# Editing a minibinder against an AIG2-like protein

The target is a gamma-glutamylcyclotransferase AIG2-like domain-containing protein from a Flavobacteriales bacterium.

Target sequence: MEYYFAYGSLMDLHFMKSLGVRYENPQSGKLFGYDFQVNVMDSFNRNYGYANVTLNNETHVEGILVEIPKIDLALLDAYEGYPELYSRRKLNIQCSGENKKLESWVYLGNLNCISKRNLKLSIIQKERIKEGFEFLSEGYQKKLLNLMSEE

Starting binder: DEETKEEIIKIAKRIIKVKLKAVQDRIEELEEDEDPEEKQVKEQALILKFLIEALRLIYKILN

Predicted structure:
């Protein structure tokens, strides 16, 4: 079993299950020292971007921590466009309710795919992110809603 | 060995389904105001790109 931290469209746990990912034990988590940005792009659609996390010592990213079978990483890789669009590495996630950190897989946009400015989330991505709101603090929900309305 | 082959086949089939779902999402995100011919070319290119990526992932699992 591996830990995986969802901060974007895969916070829609029903959708994650529909991809065949056998997740267990979803819980709220925080990735400190990173900021949420919509700045991953590809050559086929320059108006829409995808969720990313970028270094920022003054902020954190909230999301859903799950446990998955190691082989199911291949399904996440397929959905995220690894290795061309996203890479993955293990980062420490602060679990809710406990002063406990867990190493978890996190997908990060490849540097050559990152726009210098934030891009617009598609309707599909916005709806999937909202499905995970129950795991997020109210302040973080407002941050994401404000970001989604500016575009 | 037989169990291992069945698991590899199952994950390979699932990888293809995931890639097809991802390309479907990308096609729906294409702009409505683009030339219909240009949009169709982009759709075909996206489908091909995603199928190639699926084959690469499956190849890595087999090796």
């Amino acid at each position: 079993m591996e830990y995986y931290f969802a901060y974007g469209s895969l916070m829609d746990l029903h959708f994650m299950k529909s991809l065949g990912v056998r997740y267990e034990n979803p819980q709220s988590g925080k990735l400190f020292g990173y900021d949420f940005q919509v700045n991953v792009m590809d050559s086929f659609n320059r108006n829409y971007g995808y969720a990313n996390v970028t270094l920022n010592n003054e902020t954190h990213v909230e999301g859903i921590l799950v446990e998955i079978p190691k082989i199911d990483l291949a399904l996440l890789d397929a959905y995220e466009g690894y290795p061309e669009l996203y890479s993955r590495r293990k980062l420490n996630i602060q679990c809710s309710g406990e002063n406990k950190k867990l190493e978890s897989w996190v997908y990060l946009g490849n540097l050559n795919c990152i726009s210098k400015r934030n891009l617009k989330l598609s309707i599909i991505q916005k709806e999937r992110i909202k499905e995970g709101f129950e795991f997020l603090s109210e302040g973080y929900q407002k941050k994401l809603l404000n970001l989604m309305s500016e575009e | 060995d037989e169990e291992t082959k069945e698991e590899i086949i199952k994950i390979a089939k699932r990888i293809i389904k995931v890639k097809l779902k991802a390309v479907q999402d990308r096609i729906e995100e294409l702009e409505e105001d683009e030339d219909p011919e240009e949009k169709q070319v982009k759709e075909q290119a996206l489908i091909l790109k995603f199928l190639i990526e699926a084959l690469r992932l499956i190849y890595k699992i087999l090796n």

Every structure and outcome here comes from a computer's prediction of the complex, and none has been measured.

## Glu29 to Lys, Ala45 to Lys

What happens when the binder's Glu29 and Ala45 both become lysine? Computed binding drops sharply. In the template, the best design so far, Glu29 on helix 1 hydrogen-bonds to the target's Asn45, Tyr50 and Ser122, while Ala45 on helix 2 touches the target's Phe44. The variant cannot be placed reliably, so neither lysine's role is visible.

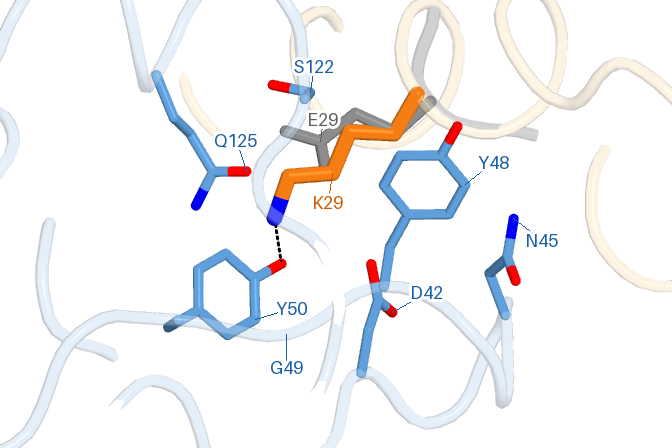
Glu29 to Lys near the target's Tyr50 and Ser122, with the old side chain gray, the new one orange and target residues blue. Dashes in these pictures mark polar contacts in a single prediction; a bond that most other predictions lack is treated as absent in the text.

## Arg14 to Asn, Ala45 to Lys, Glu53 to Pro

What if Lys45 comes with Asn14 and Pro53 instead? Predicted binding is essentially unchanged. Asn14 keeps the arginine's contact with the target's Leu75 but loses Gly20. Pro53 removes a negative charge near the target's Glu84, and helix 2 loosens its hold on the target's Phe44. Since Lys45 is tolerated here, Lys29 becomes the likelier cause of the previous loss.

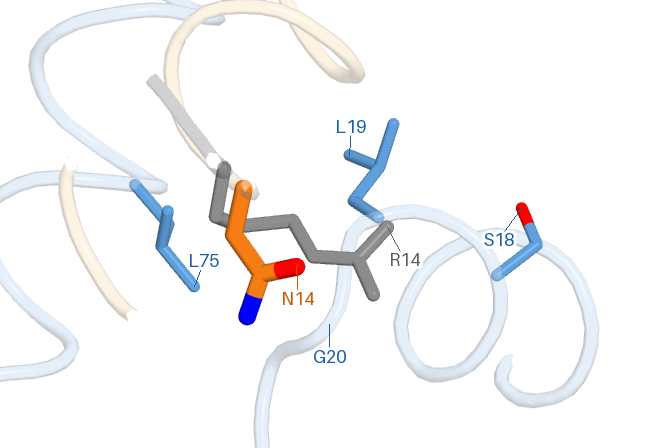
Arg14 to Asn beside the target's Gly20 and Leu75.

## Arg14 to Phe, Glu29 to Asn

How does the binder fare with Phe14 and Asn29? It is predicted to bind much worse, and its placement is uncertain. Phenylalanine puts a rigid ring by the target's Gly20 and Leu75, while the shorter asparagine may not reach glutamate's hydrogen-bond partners. Either could be responsible.

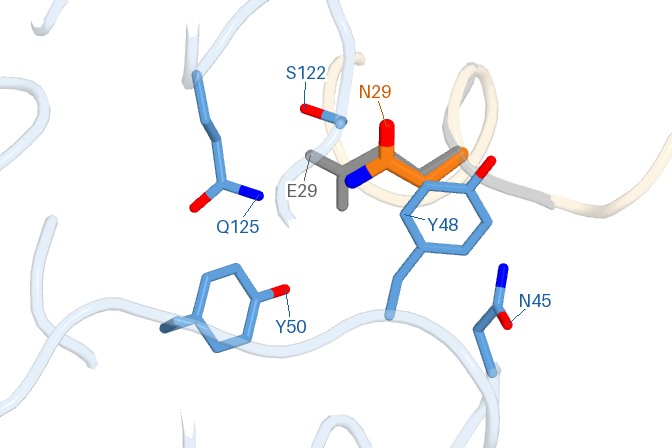
Glu29 to Asn near the target's Tyr48, Tyr50 and Ser122.

## Arg14 to Leu, Lys60 to Glu

What comes of leucine at 14 and a charge reversal at 60? The result is a predicted loss, with no dependable model of the complex. Lys60, on helix 2, has no lasting target contact in the template. That casts suspicion on Leu14, which lacks the polar end of arginine or asparagine, though the charge reversal could also matter.

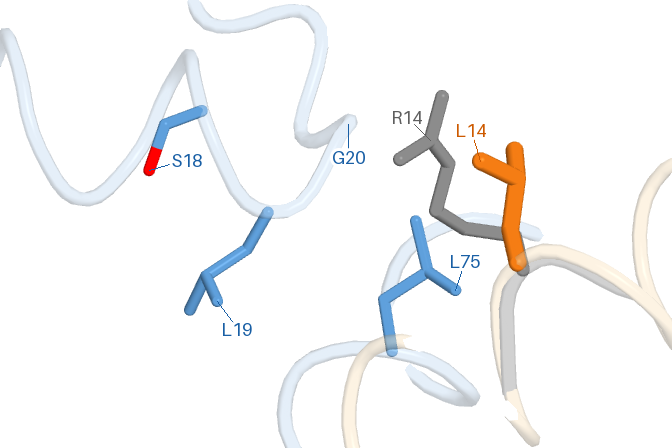
Arg14 to Leu by the target's Leu19, Gly20 and Leu75.

## Lys19 to Pro, Glu31 to Asp

How does helix 1 respond to Pro19 and Asp31? Predicted binding is greatly reduced, and the binder finds no definite position. Lys19 hydrogen-bonds to the backbone of the target's Ala78, and Glu31 to its Asn47. Proline cannot supply lysine's bond and tends to kink a helix, making it the more plausible cause.

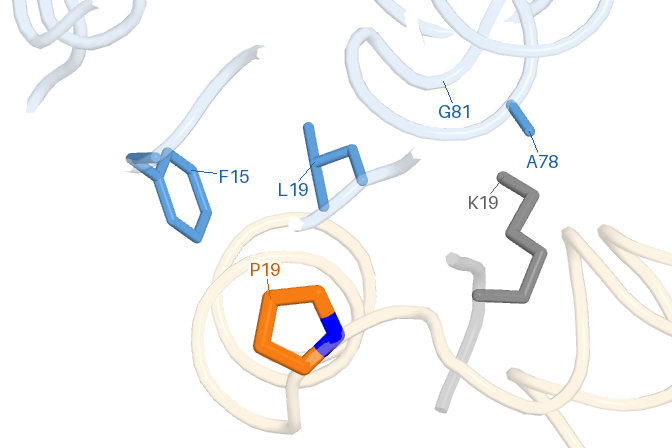
Lys19 to Pro near the target's Ala78, with the variant overlaid on the template's pose.

## Lys42 to Met, Glu53 to Asn

What follows from removing two charges on helix 2, with Met42 and Asn53? Computed binding goes down, and the arrangement becomes doubtful. Lys42 only grazes the target's Phe44, and removing Glu53 should ease repulsion from the target's Glu84. These contacts do not explain the loss.

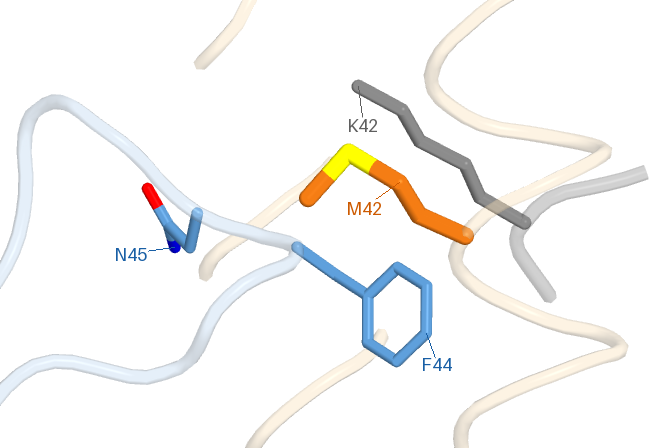
Lys42 to Met beside the target's Phe44 and Asn45.

## Ile15 to Ser, Val18 to Met, Lys49 to Phe

What do Ser15, Met18 and Phe49 do together? They bring a large predicted loss, leaving no trustworthy pose. Val18 nestles among the target's Leu19, Ala78 and Tyr79, with Ile15 at the edge of that nonpolar patch, and Lys49 rests on the target's Phe44. Methionine may crowd the patch while serine covers less of it, but no edit is isolated.

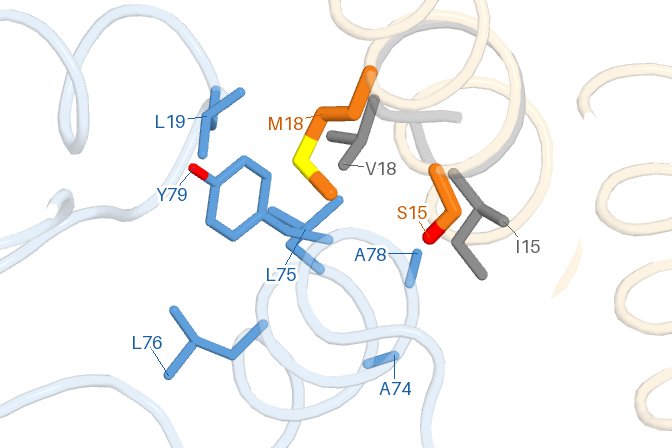
Val18 to Met and Ile15 to Ser facing the target's Leu19, Leu75, Ala78 and Tyr79.

## Arg26 to Asp, Glu29 to Lys, Leu30 to Asn

Where do Asp26, Lys29 and Asn30 take the design? Computed binding falls steeply, and the complex is left unresolved. Arg26 forms a salt bridge with the target's Asp42, so aspartate would turn attraction into repulsion. Lys29 has already accompanied a loss, and Asn30 replaces a leucine that just brushes the target's Phe44 and Asn45.

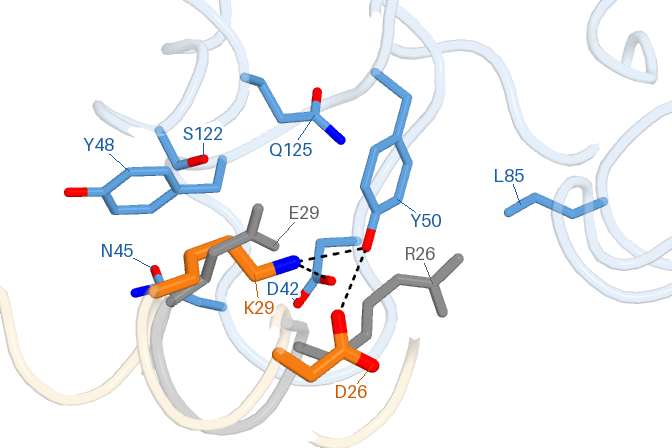
Glu29 to Lys and Arg26 to Asp near the target's Asp42, Tyr50 and Ser122.

## Arg26 to Lys, Glu31 to Leu

What about lysine at 26, paired with leucine at 31? The variant is predicted to bind far worse and has no convincing placement. Lysine keeps the positive charge but lacks arginine's broad hydrogen-bonding group, which engages the target's Asp42 and Tyr50. Leu31 also forfeits the hydrogen bond to the target's Asn47, so the cause may be shared.

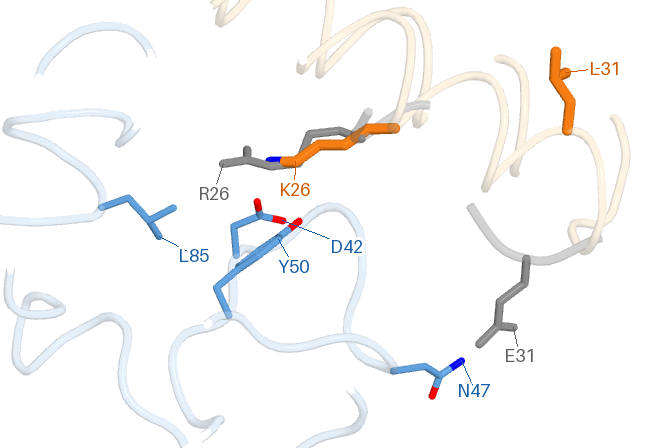
Arg26 to Lys and Glu31 to Leu near the target's Asp42, Asn47 and Tyr50, with the variant overlaid on the template's pose.

## Ile11 to Leu, Leu46 to Ala

What is the effect of Leu11 and Ala46? Predicted binding is improved. Leu11 keeps isoleucine's contact with the target's Ile71 but leaves Leu75, and Ala46 gives up the target's Phe44. The binder shifts: Arg14 gains a salt bridge to the target's Asp72, Glu32 hydrogen-bonds to the backbone of its Ile123, and Glu53 no longer sits by its Glu84. The gain probably reflects this reseating. Both edits enter the template.

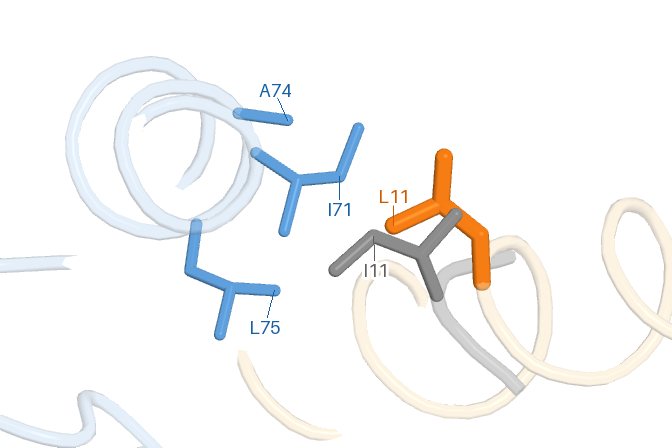
Ile11 to Leu beside the target's Ile71 and Leu75.

## Arg26 to His, Gln44 to His

How does this template take histidines at 26 and 44? Predicted binding is heavily reduced. His26 hydrogen-bonds to the target's Tyr50, but the salt bridge to Asp42 disappears. His44, like the glutamine, touches the target's Phe44, and its hydrogen bond moves from the backbone of Ser43 to that of Phe44. Losing the arginine seems the likelier cause.

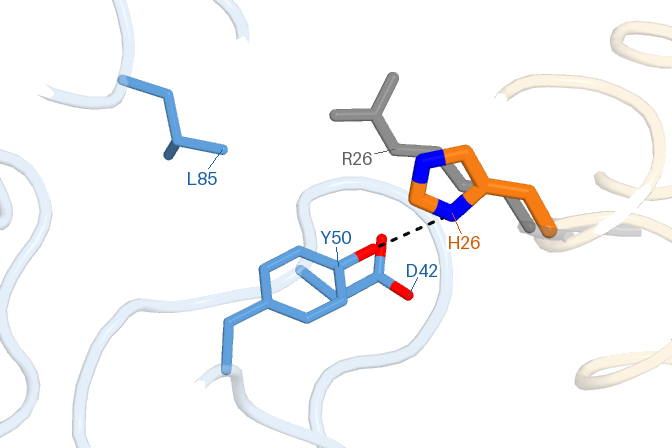
Arg26 to His near the target's Asp42 and Tyr50.

## Arg14 to Ala, Glu29 to Asp

What happens when two side chains are shortened, to Ala14 and Asp29? There is a large predicted loss, and no clear binding mode. Alanine cannot make Arg14's bonds to the target's Asp72 and Gly20 backbone. Aspartate keeps Glu29's charge but may fit poorly against the target's Tyr50 and Ser122.

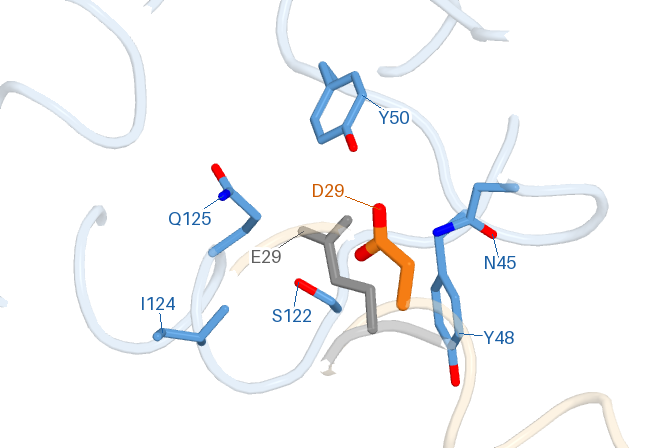
Glu29 to Asp near the target's Tyr50 and Ser122, with the variant overlaid on the template's pose.

## Glu29 to Ile, Asp33 to Ser

What do Ile29 and Ser33 bring? Computed binding goes up. Ile29 trades glutamate's hydrogen bonds for close contact with the target's Tyr48, Tyr50, Ser122 and Gln125. Ser33 gives up a salt bridge to the target's Arg46 and a hydrogen bond to Asn47, and settles against Tyr48. Filling this tyrosine-lined site apparently matters more than those polar bonds, though the edits are not separated. The variant becomes the template.

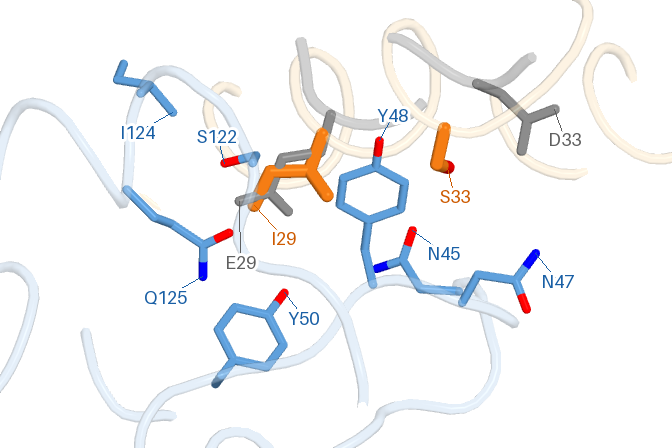
Glu29 to Ile and Asp33 to Ser near the target's Tyr48, Tyr50, Ser122 and Gln125.

## Glu32 to Asp, Ser33 to Phe

How do Asp32 and Phe33 play out at the end of helix 1? The binder is predicted to bind much worse. Asp32 retains the backbone hydrogen bond to the target's Ile123 but loses Tyr48 and Ser122. Phe33 touches the target's Asn45 and Tyr48, while the distant Lys21 slips off its Phe15. The shorter acid, the bulky ring or both may unsettle the helix.

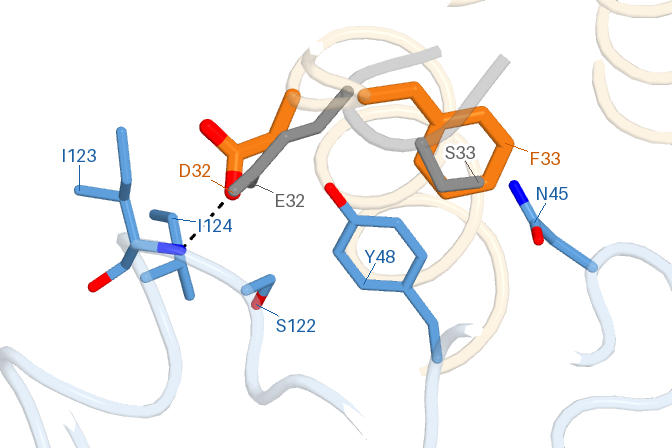
Glu32 to Asp and Ser33 to Phe near the target's Asn45, Tyr48 and Ile123.

## Lys21 to Arg, Ile47 to Val

What of two conservative edits, Arg21 and Val47? Computed binding stays about level, and the template is kept. Like lysine, Arg21 lies against the target's Phe15 and Leu19, near the similarly charged Arg128. The smaller Val47 loses touch with the target's Phe44 at little apparent cost.

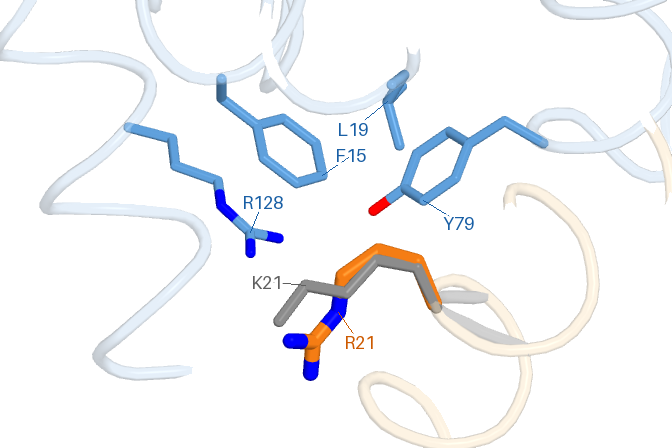
Lys21 to Arg beside the target's Phe15, Leu19 and Arg128.

## Arg26 to Lys, Ile29 to Pro

What results from combining Lys26 with Pro29? Predicted binding is sharply reduced. Lys26 preserves the salt bridge to the target's Asp42, but Pro29 keeps only Ser122 among isoleucine's partners. The binder's Lys19 also loses its hydrogen bond to the target's Ala78. Proline probably underfills the site and strains the helix, though lysine may contribute.

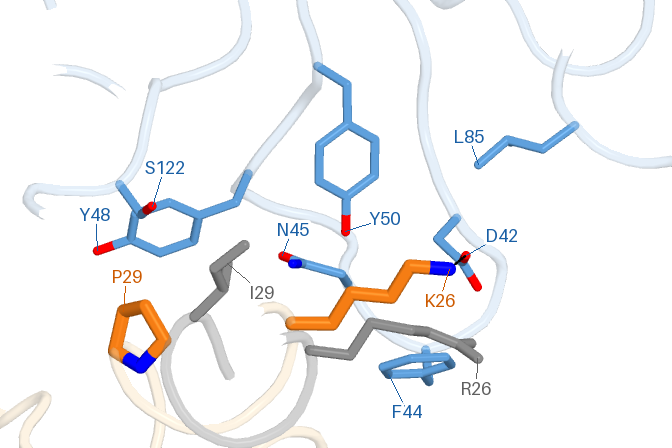
Arg26 to Lys and Ile29 to Pro near the target's Asp42, Tyr48, Tyr50 and Ser122.

## Glu3 to Leu, Glu43 to Gly, Ala45 to Val

What changes with Leu3, Gly43 and Val45? The outcome is a predicted gain, and all three are carried forward. Leu3, in the N-terminal loop, reaches the target's Ile71, which the glutamate did not. Positions 43 and 45 make no consistent target contact before or after, yet Arg26 gains a hydrogen bond to the target's Ser43 and Leu30 meets its Phe44. The added nonpolar contact may help, as may an adjustment of helix 2.

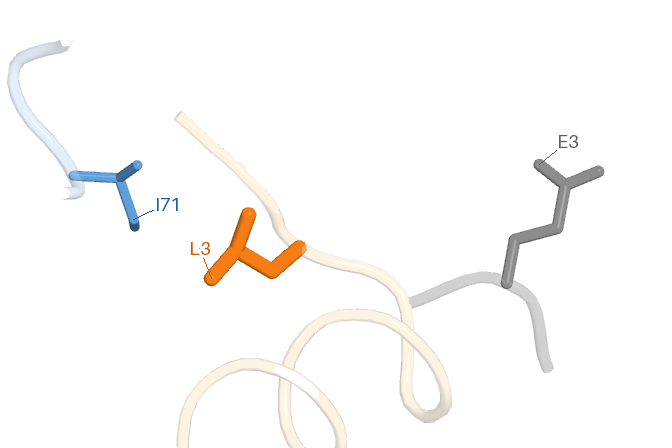
Glu3 to Leu beside the target's Ile71, with the old binder overlaid on the new pose.

## What the target wants from a binder

That last variant is the best overall, with a confidently modelled interface and predicted binding far above the start. It carries Leu3, Leu11, Ile29, Ser33, Gly43, Val45 and Ala46.

Final binder: DELTKEEIIKLAKRIIKVKLKAVQDRIEILEESEDPEEKQVKGQVAILKFLIEALRLIYKILN

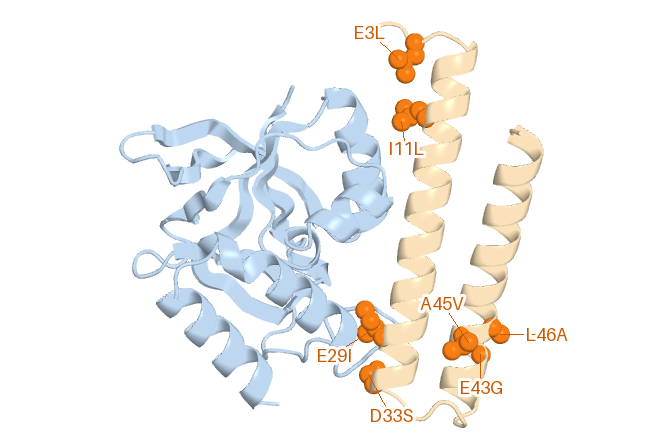
The final complex, with the target pale blue, the binder pale orange and side chains that differ from the start as orange spheres.

The predictions favor an interface carried mainly by helix 1. At one end, nonpolar Leu3 and Leu11 cover the target's Ile71, and Arg14 pairs with its Asp72. In the middle, compact Val18 fits among the target's Leu19, Leu75, Ala78 and Tyr79. Lys19 bonds to the target's Ala78 backbone and Asp25 to its Arg128, while position 21 accepts lysine or arginine.

Farther along, the predictions favor Arg26 facing the target's Asp42, then a branched nonpolar Ile29, a long Glu32 and a small Ser33 around its Tyr48. Helix 2 mainly lends contacts to the target's Phe44 and tolerates several edits.

Since edits always come in groups, the warnings are inferences. The predictions disfavor proline within helix 1, replacing Arg26, nonpolar residues at 14, lysine or short polar residues at 29, and shortening 32 while enlarging 33.